# Antibody variants against an archaeal VapC ribonuclease

An aspartate flanked by two arginines marked the binding site on the target, the archaeal ribonuclease VapC. It lay in a charged loop beside a helical surface rich in leucine. The binder was an antibody Fv with a heavy and a light variable domain.

Target sequence: MLIETDVLVAHLKDKDWLKNVADRLLLRVANGDFGEVLVSREVIHEIYYVLSRAGLSKREILNRVGALTQIPNLKWIPTTVDIDLLALALMDQYGLTSIFDAYNAATCLLYDRDRKIISTDSVYDRVVGLARIDPRSLV

Starting binder: VH: QVQLQESGAGLVKPSETLSLTCGVAGGIELADELSWIRQPPGKGLEWIGEIFFQVIKFYNPSLKSRVTISVDTSKSQFSLKLSSVTAADTAVYYCARADVEKKKGLQLDYWGQGTLVTVSS VL: DIQMTQSPSILSASVGDRVTITCRASQSIRKYLAWYQQKPGKAPTLVIYDASKLQSGVPSRFSGTESGTEFTLTISSLQPDDFATYYCQQYSSRTPTFGQGTKLEIK

Predicted complex (target, then binder):
């Protein structure tokens, strides 16, 4: 399974409607309940933008991202040209307007054998080949 | 209904390029995962490569330097080219398609009938 | 490359027998394994996917199991139509590989 950005942001913020679910889910990930769980490395760009707009300093953002990278059983997938090309193809074919959504979808399609993406965002339901899993069902 | 059919020259000279086409009855969709597999006479199956979402190509590392797979959606076809062939490339060649509805990757549930290609002088 | 080792190479059995074919992966492939049946002069057909899931239209006498890196295909009561060659295939990686095959012959 791949965790997309909105779940990670919910964990990293001080307040979020999804925070309880995200915190419990990442605890289960750390405990090994799902084996290896994928994360697109591109999510760090979106995380930086969101936390910076929330008024966090560069040092605070570094500390929170650093803690995120220490969670056991998270596998960070580097961005390749194949991921770039697939993300662009998905935006064109399925009308995805967020490039970050496209990168999460492309990384999941290329690297997750079950092609399951953990998200509350129904935009991923547009992508043929993806199965969206609500994070609330995993806690 | 999905039917796949291989076509191309059955005899290829050593050092030349093997070229095959697979027709996909019912057409090719963007999400289709399309593969080539071969089987030397009396031997097992060898995966050659695939094309994924019409843009992403994966090749068997042992063949990678000699293989090209491409798609022509307007003709509902995809193709295999294997350069610099030797007698070791003599095999039955299959095209195949993964069931996209299962969303499970590389299991192959639609196969062509296969075509024998012989590499001989 | 992930190597798939099948055993036995040849299996002789009679109609009505319970038979088991084994495939071992050289490293962890989780559940990403398929079984194919191939009759002489024909293309392979998918029997089992995800180690244990039965493909549509395949008789319920076929089953698959996994334990670590070892995978089994079982036919609970062998029928005349089941004499064929069987291949396992891993798809844990983007470079799928096949086992060498097991020829199931009439005794």
């Amino acid at each position: 399974m791949l965790i997309e950005t909105d779940v990670l942001v919910a964990h990293l913020k001080d307040k979020d409607w999804l925070k309880n679910v995200a915190d419990r889910l990442l605890l289960r990930v750390a405990n090994g309940d799902f084996g290896e769980v994928l994360v697109s490395r591109e999510v760090i760009h979106e995380i930086y933008y969101v936390l910076s707009r929330a008024g966090l300093s560069k040092r605070e953002i570094l500390n929170r991202v650093g803690a995120l990278t220490q969670i056991p059983n998270l596998k960070w997938i580097p961005t390749t040209v194949d991921i770039d090309l697939l993300a662009l193809a998905l935006m064109d074919q399925y009308g995805l307007t967020s490039i970050f959504d496209a990168y999460n979808a492309a990384t999941c399609l290329l690297y997750d054998r079950d092609r399951k993406i953990i998200s509350t965002d129904s935009v991923y339901d547009r992508v043929v080949g993806l199965a969206r899993i609500d994070p609330r069902s995993l806690v | 209904q999905v039917q796949l059919q291989e076509s191309g020259a059955g005899l290829v000279k050593p050092s030349e390029t093997l070229s095959l086409t697979c027709g996909v009855a019912g057409g090719i969709e963007l999400a289709d995962e399309l593969s080539w597999i071969r089987q030397p006479p009396g031997k097992g199956l060898e995966w050659i490569g695939e094309i994924f979402f019409q843009v992403i190509k994966f090749y068997n590392p042992s063949l990678k330097s000699r293989v090209t797979i491409s798609v022509d959606t307007s003709k509902s076809q995809f193709s295999l080219k294997l350069s610099s062939v030797t007698a070791a490339d003599t095999a039955v060649y299959y095209c195949a398609r993964a069931d996209v509805e299962k969303k499970k990757g590389l299991q192959l549930d639609y196969w062509g009938q296969g075509t024998l290609v012989t590499v001989s002088s | 490359d992930i190597q798939m080792t099948q055993s036995p190479s040849i299996l002789s059995a009679s109609v009505g027998d319970r038979v088991t074919i084994t495939c071992r992966a050289s490293q962890s492939i989780r559940k990403y394994l398929a079984w194919y049946q191939q009759k002489p002069g024909k293309a392979p057909t998918l029997v089992i996917y995800d180690a244990s899931k039965l493909q549509s239209g395949v008789p319920s006498r076929f089953s698959g199991t996994e334990s670590g890196t070892e995978f089994t295909l079982t036919i609970s009561s062998l029928q005349p139509d089941d004499f064929a060659t069987y291949y396992c295939q891993q798809y844990s990686s983007r470079t799928p590989t096949f086992g060498q095959g097991t020829k199931l012959e009439i005794k």

Nothing here was measured experimentally; both structures and binding effects were computational predictions. Numbering ran sequentially along each chain. Binder residues are labelled heavy or light, and all others belong to the target.

In the starting model, heavy Leu30, Phe52, Phe53, Ile56 and Phe58 covered the helical surface, and heavy Ala31 rested on Val128. At the charged loop, heavy Glu33 formed a salt bridge with Arg115, light Tyr32 met Arg113 and Asp114, and light Arg94 lay near both arginines. Each trial made one substitution in the parent sequence, the best design up to that point.

## The light chain at the charged loop

Trial 1. Carrying light Y32K, the binder was predicted to attach about as firmly as the parent sequence, which was retained. In CDR-L1, light Tyr32 had leaned on Arg113 and hydrogen-bonded to Asp114. The lysine also lay against Arg113 and formed a salt bridge with Asp114. Its long hydrocarbon stem and charged tip apparently did the work of the ring and hydroxyl.

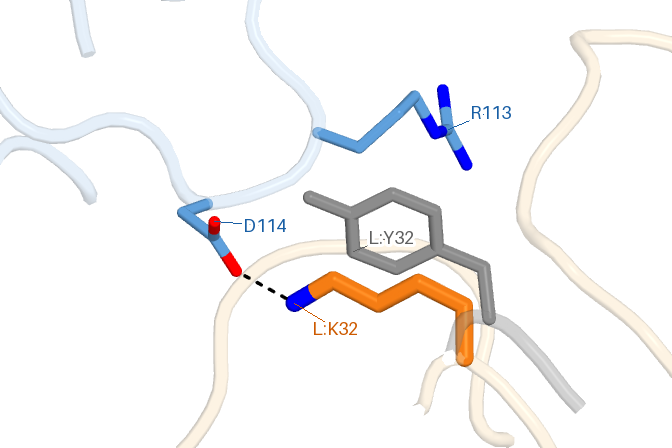
Light Y32K beside target Arg113 and Asp114, with the old side chain in gray, the new one in orange and target residues in blue. The close-ups each come from a single predicted structure, whose polar contacts are dashed; the text goes by what most predictions agree on, which may be fewer bonds.

Trial 2. The light R94W variant seemed, in the prediction, to bind far less strongly than the parent sequence and was dropped. Light Arg94, in CDR-L3, had touched Leu110 and hydrogen-bonded to its backbone, despite the nearby positive charges of Arg113 and Arg115. The variant could not be placed reliably, so its contacts were unknown. A rigid indole may have fitted poorly where a flexible side chain had reached the backbone.

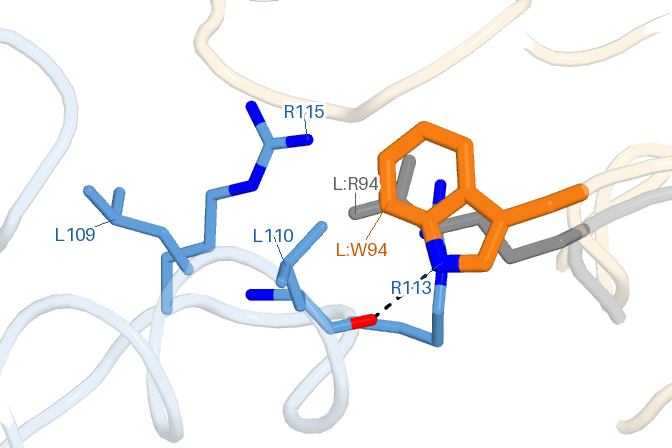
Light R94W with target Leu109, Leu110, Arg113 and Arg115.

Trial 3. As far as predicted binding went, light S92G was neutral, and the serine stayed. This CDR-L3 residue had only grazed Arg113, and glycine made no lasting contact, so there was probably little to lose.

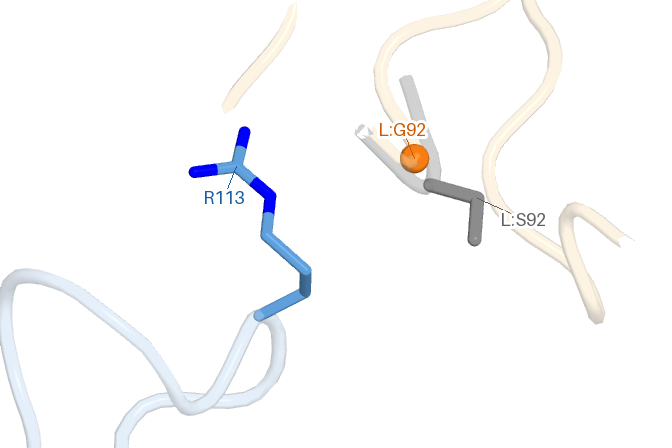
Light S92G near target Arg113.

Trial 4. With light Y32L, the binder was expected to attach less firmly, and the substitution was set aside. No dependable arrangement of the complex emerged. Leucine lacks a polar group to replace the tyrosine's hydrogen bond to Asp114, which may explain why it fared worse where lysine had been tolerated.

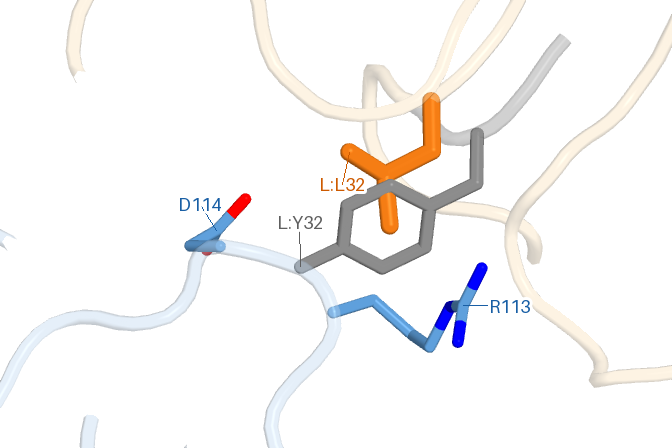
Light Y32L with target Arg113 and Asp114.

## CDR-H1 and CDR-H3 on the target surface

Trial 5. In the model, the heavy L30I variant appeared to bind about as strongly as the parent sequence, and it was not adopted. Heavy Leu30, in CDR-H1, had rested against Gln93 and Tyr94, whereas isoleucine reached only Gln93. Meanwhile heavy Phe53 picked up Tyr94 and heavy Phe52 picked up Leu86, so the packing seemed to be redistributed with little net change.

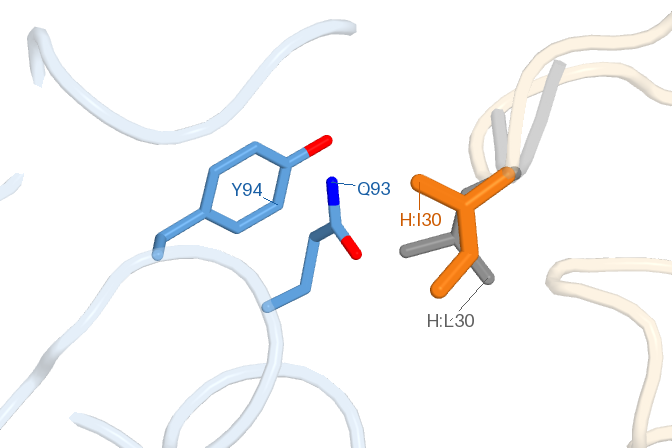
Heavy L30I with target Gln93 and Tyr94.

Trial 6. For computed binding, heavy K104R was beneficial, and this variant became the parent sequence. The CDR-H3 lysine had made no persistent contact with the target. Arginine hydrogen-bonded to the backbone of Asp114 and lay against Arg115, Gly129, Leu130 and Ala131. Its broad, flat guanidinium group offers more packing surface and hydrogen-bond donors than an amine, which plausibly helped it settle here.

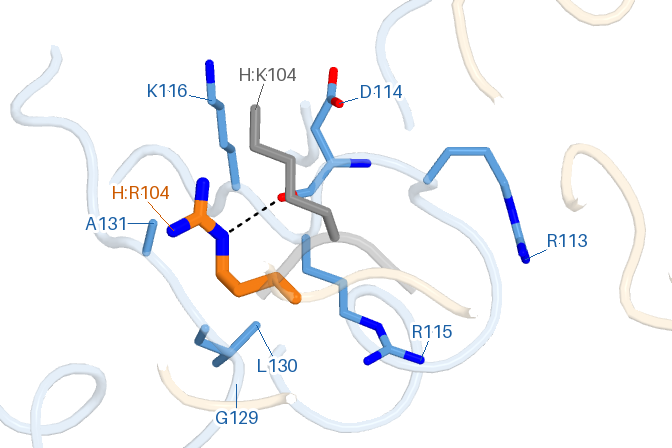
Heavy K104R with target Arg113 to Lys116 and Gly129 to Ala131.

## CDR-L1 and CDR-L3 around Arg113

Trial 7. Carrying light Y32N, the binder was predicted to attach far less firmly than the new parent sequence, so tyrosine remained. Its ring had contacted both Arg113 and Asp114, with a hydrogen bond to the latter, while the variant gave no trustworthy structure. Asparagine is polar but short. Taken with lysine and leucine, the result suggested that this position needed both reach and a hydrogen-bonding tip.

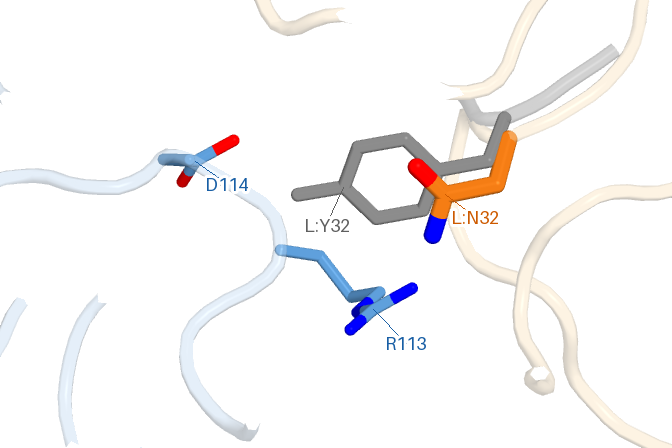
Light Y32N with target Arg113 and Asp114.

Trial 8. The light R94T variant seemed to bind far less strongly in the calculation and was discarded. In this parent sequence, light Arg94 showed only its proximity to the like charges of Arg113 and Arg115, and the variant's placement was uncertain. The contacts therefore did not explain the loss, although both a large and a small replacement had now fared badly.

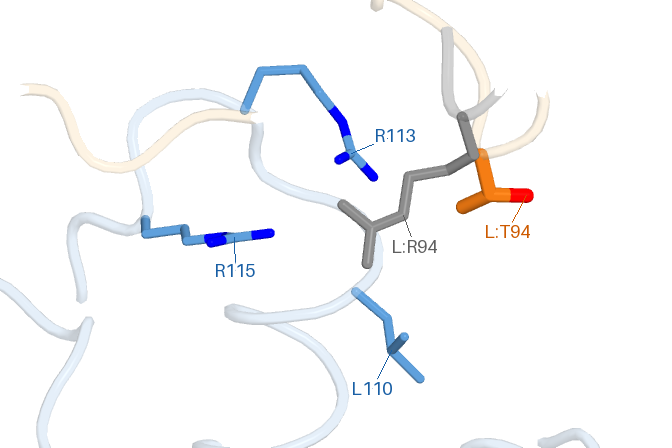
Light R94T with target Leu110, Arg113 and Arg115.

## Along CDR-H1 and CDR-H3

Trial 9. In terms of predicted binding, heavy A31T was strongly detrimental, and alanine was kept. Both residues sat against Val128, so the contacts alone gave no reason. Possibly the space suited a methyl group but could not comfortably hold a branched side chain bearing a hydroxyl.

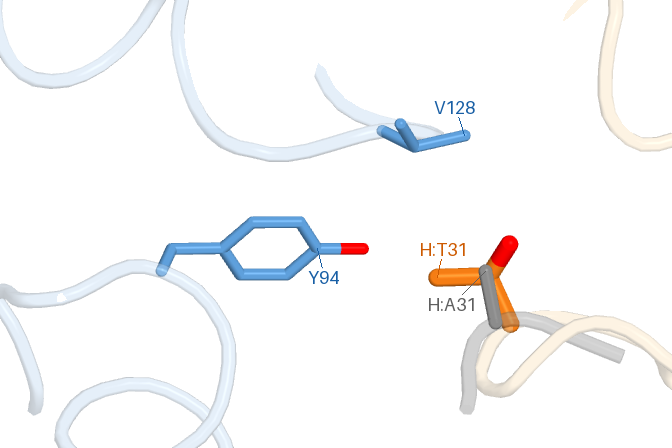
Heavy A31T with target Tyr94 and Val128.

Trial 10. With heavy L106I, the binder was expected to attach with roughly equal firmness, leaving the parent sequence unchanged. The CDR-H3 leucine had brushed Arg113 and Arg115, and isoleucine brushed only Arg113. Heavy Arg104 also lost its hydrogen bond to the Asp114 backbone, which suggested that its benefit did not rest on that bond alone.

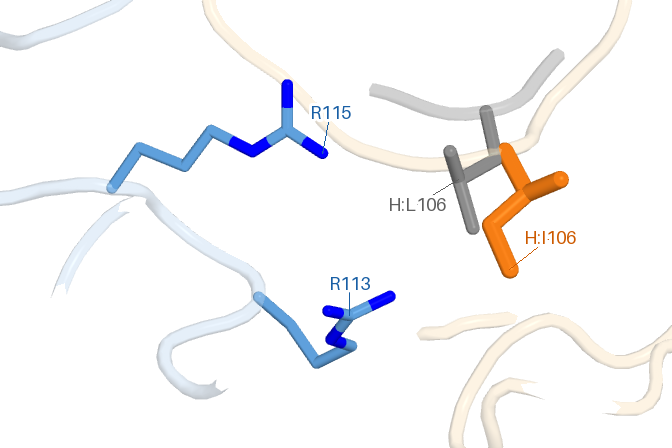
Heavy L106I with target Arg113 and Arg115.

Trial 11. As modelled, the heavy L30Q variant appeared to bind less strongly than the parent sequence, and it was dropped. Leucine had here contacted Ala89 and Gln93, while glutamine held no stable contact. Gln93 gained hydrogen bonds with heavy Asp32 and the backbone of heavy Glu29, and heavy Phe53 reached Tyr94. However, heavy Ala31 left Val128 and heavy Arg104 lost its bond to the Asp114 backbone. The new contacts apparently did not make up for the lost nonpolar packing.

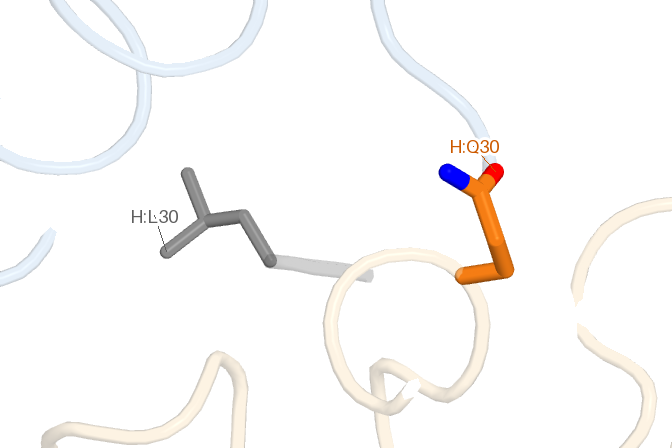
Heavy L30Q, with the old binder laid onto the new pose.

Trial 12. As far as modelled binding went, heavy L30F was beneficial and was carried forward. Phenylalanine kept the contacts with Ala89 and Gln93 and added Leu90 and Tyr94. The larger ring probably covered this helical patch more fully, consistent with the little change from isoleucine and the loss from polar glutamine.

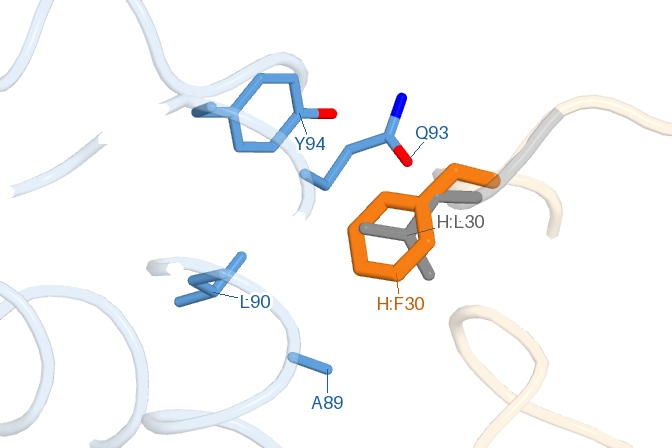
Heavy L30F with target Ala89, Leu90, Gln93 and Tyr94.

Trial 13. Carrying heavy E29R, the binder was predicted to attach more firmly, and the substitution joined the parent sequence. Neither residue at this CDR-H1 position touched the target consistently. Elsewhere, heavy Arg104 gained contact with Leu130 and heavy Phe53 lost contact with Leu90. These shifts did not clearly account for the gain, which might have reflected loop shape or longer-range electrostatics.

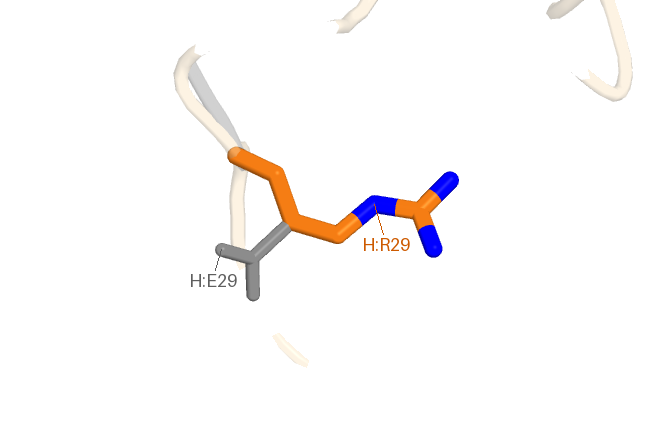
Close-up of heavy E29R.

## CDR-H2 on the leucine patch

Trial 14. The heavy F53A variant seemed, by prediction, to bind less strongly than the parent sequence and was not kept. The ring had lain against Leu86 and Leu109, whereas alanine scarcely reached Leu86. Heavy Val55 lost Leu86 and Ala89, and heavy Phe52 lost Arg115, although heavy Ile56 gained Leu86 and light Arg94 gained packing against Arg113. Removing the ring likely left this hydrophobic surface poorly filled.

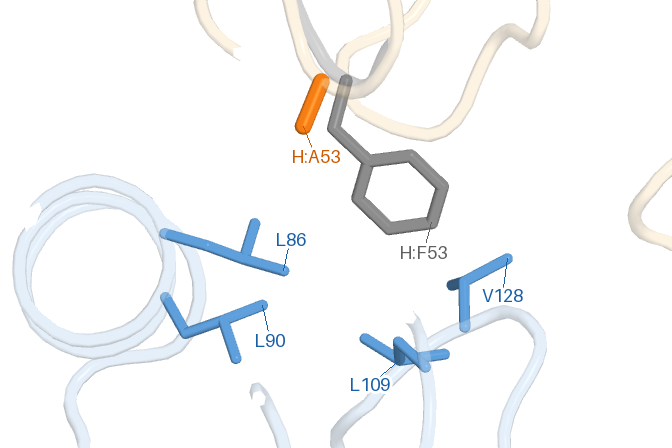
Heavy F53A with target Leu86, Leu90, Leu109 and Val128.

Trial 15. For predicted binding, heavy F53Y was beneficial and was adopted. Tyrosine preserved the ring's contacts with Leu86 and Leu109 and added a hydrogen bond to the Val128 backbone. Heavy Ile56 gained Leu86, and the backbones of heavy Arg104 and heavy Gly105 hydrogen-bonded to Arg113, while heavy Arg104 gave up packing against Arg115, Gly129 and Leu130. The hydroxyl plausibly anchored the ring at the edge of the patch, though the CDR-H3 shift may also have contributed.

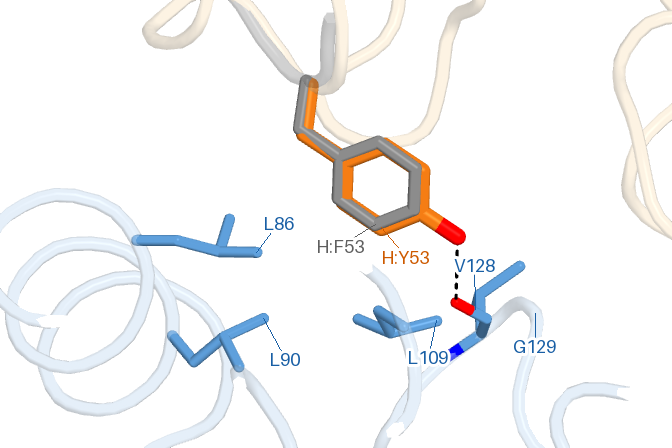
Heavy F53Y with target Leu86, Leu90, Leu109, Val128 and Gly129.

## The whole interface

The best design combined heavy E29R, L30F, F53Y and K104R with an unchanged light chain. It ranked far above the start in predicted binding, and its interface was modelled with confidence.

Final binder: VH: QVQLQESGAGLVKPSETLSLTCGVAGGIRFADELSWIRQPPGKGLEWIGEIFYQVIKFYNPSLKSRVTISVDTSKSQFSLKLSSVTAADTAVYYCARADVEKKRGLQLDYWGQGTLVTVSS VL: DIQMTQSPSILSASVGDRVTITCRASQSIRKYLAWYQQKPGKAPTLVIYDASKLQSGVPSRFSGTESGTEFTLTISSLQPDDFATYYCQQYSSRTPTFGQGTKLEIK

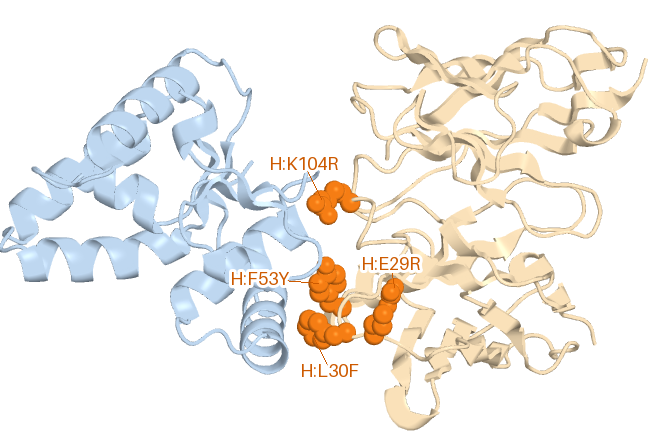
The final complex, with the target in pale blue, the binder in pale orange and side chains that differ from the start as orange spheres.

On the target's helices, the predictions favored aromatic side chains: phenylalanine at heavy 30 over Ala89, Leu90, Gln93 and Tyr94, and tyrosine at heavy 53 against Leu86 and Leu109, within reach of the Val128 backbone. Heavy Phe52, Val55, Ile56 and Phe58 completed this nonpolar face, and heavy Glu33 paired with Arg115, though none of these was varied. Small alanine was preferred to threonine at heavy 31.

Around the charged loop, the predictions favored arginine at heavy 104 and a long side chain with a hydrogen-bonding tip, tyrosine or lysine, at light 32. Arginine was also preferred at light 94 and heavy 29, for reasons the contacts left unclear. The changes to avoid, by these predictions, were putting a polar residue at heavy 30, enlarging heavy 31, removing the ring at heavy 53, shortening light 32, and replacing light Arg94 merely because it sat near other positive charges.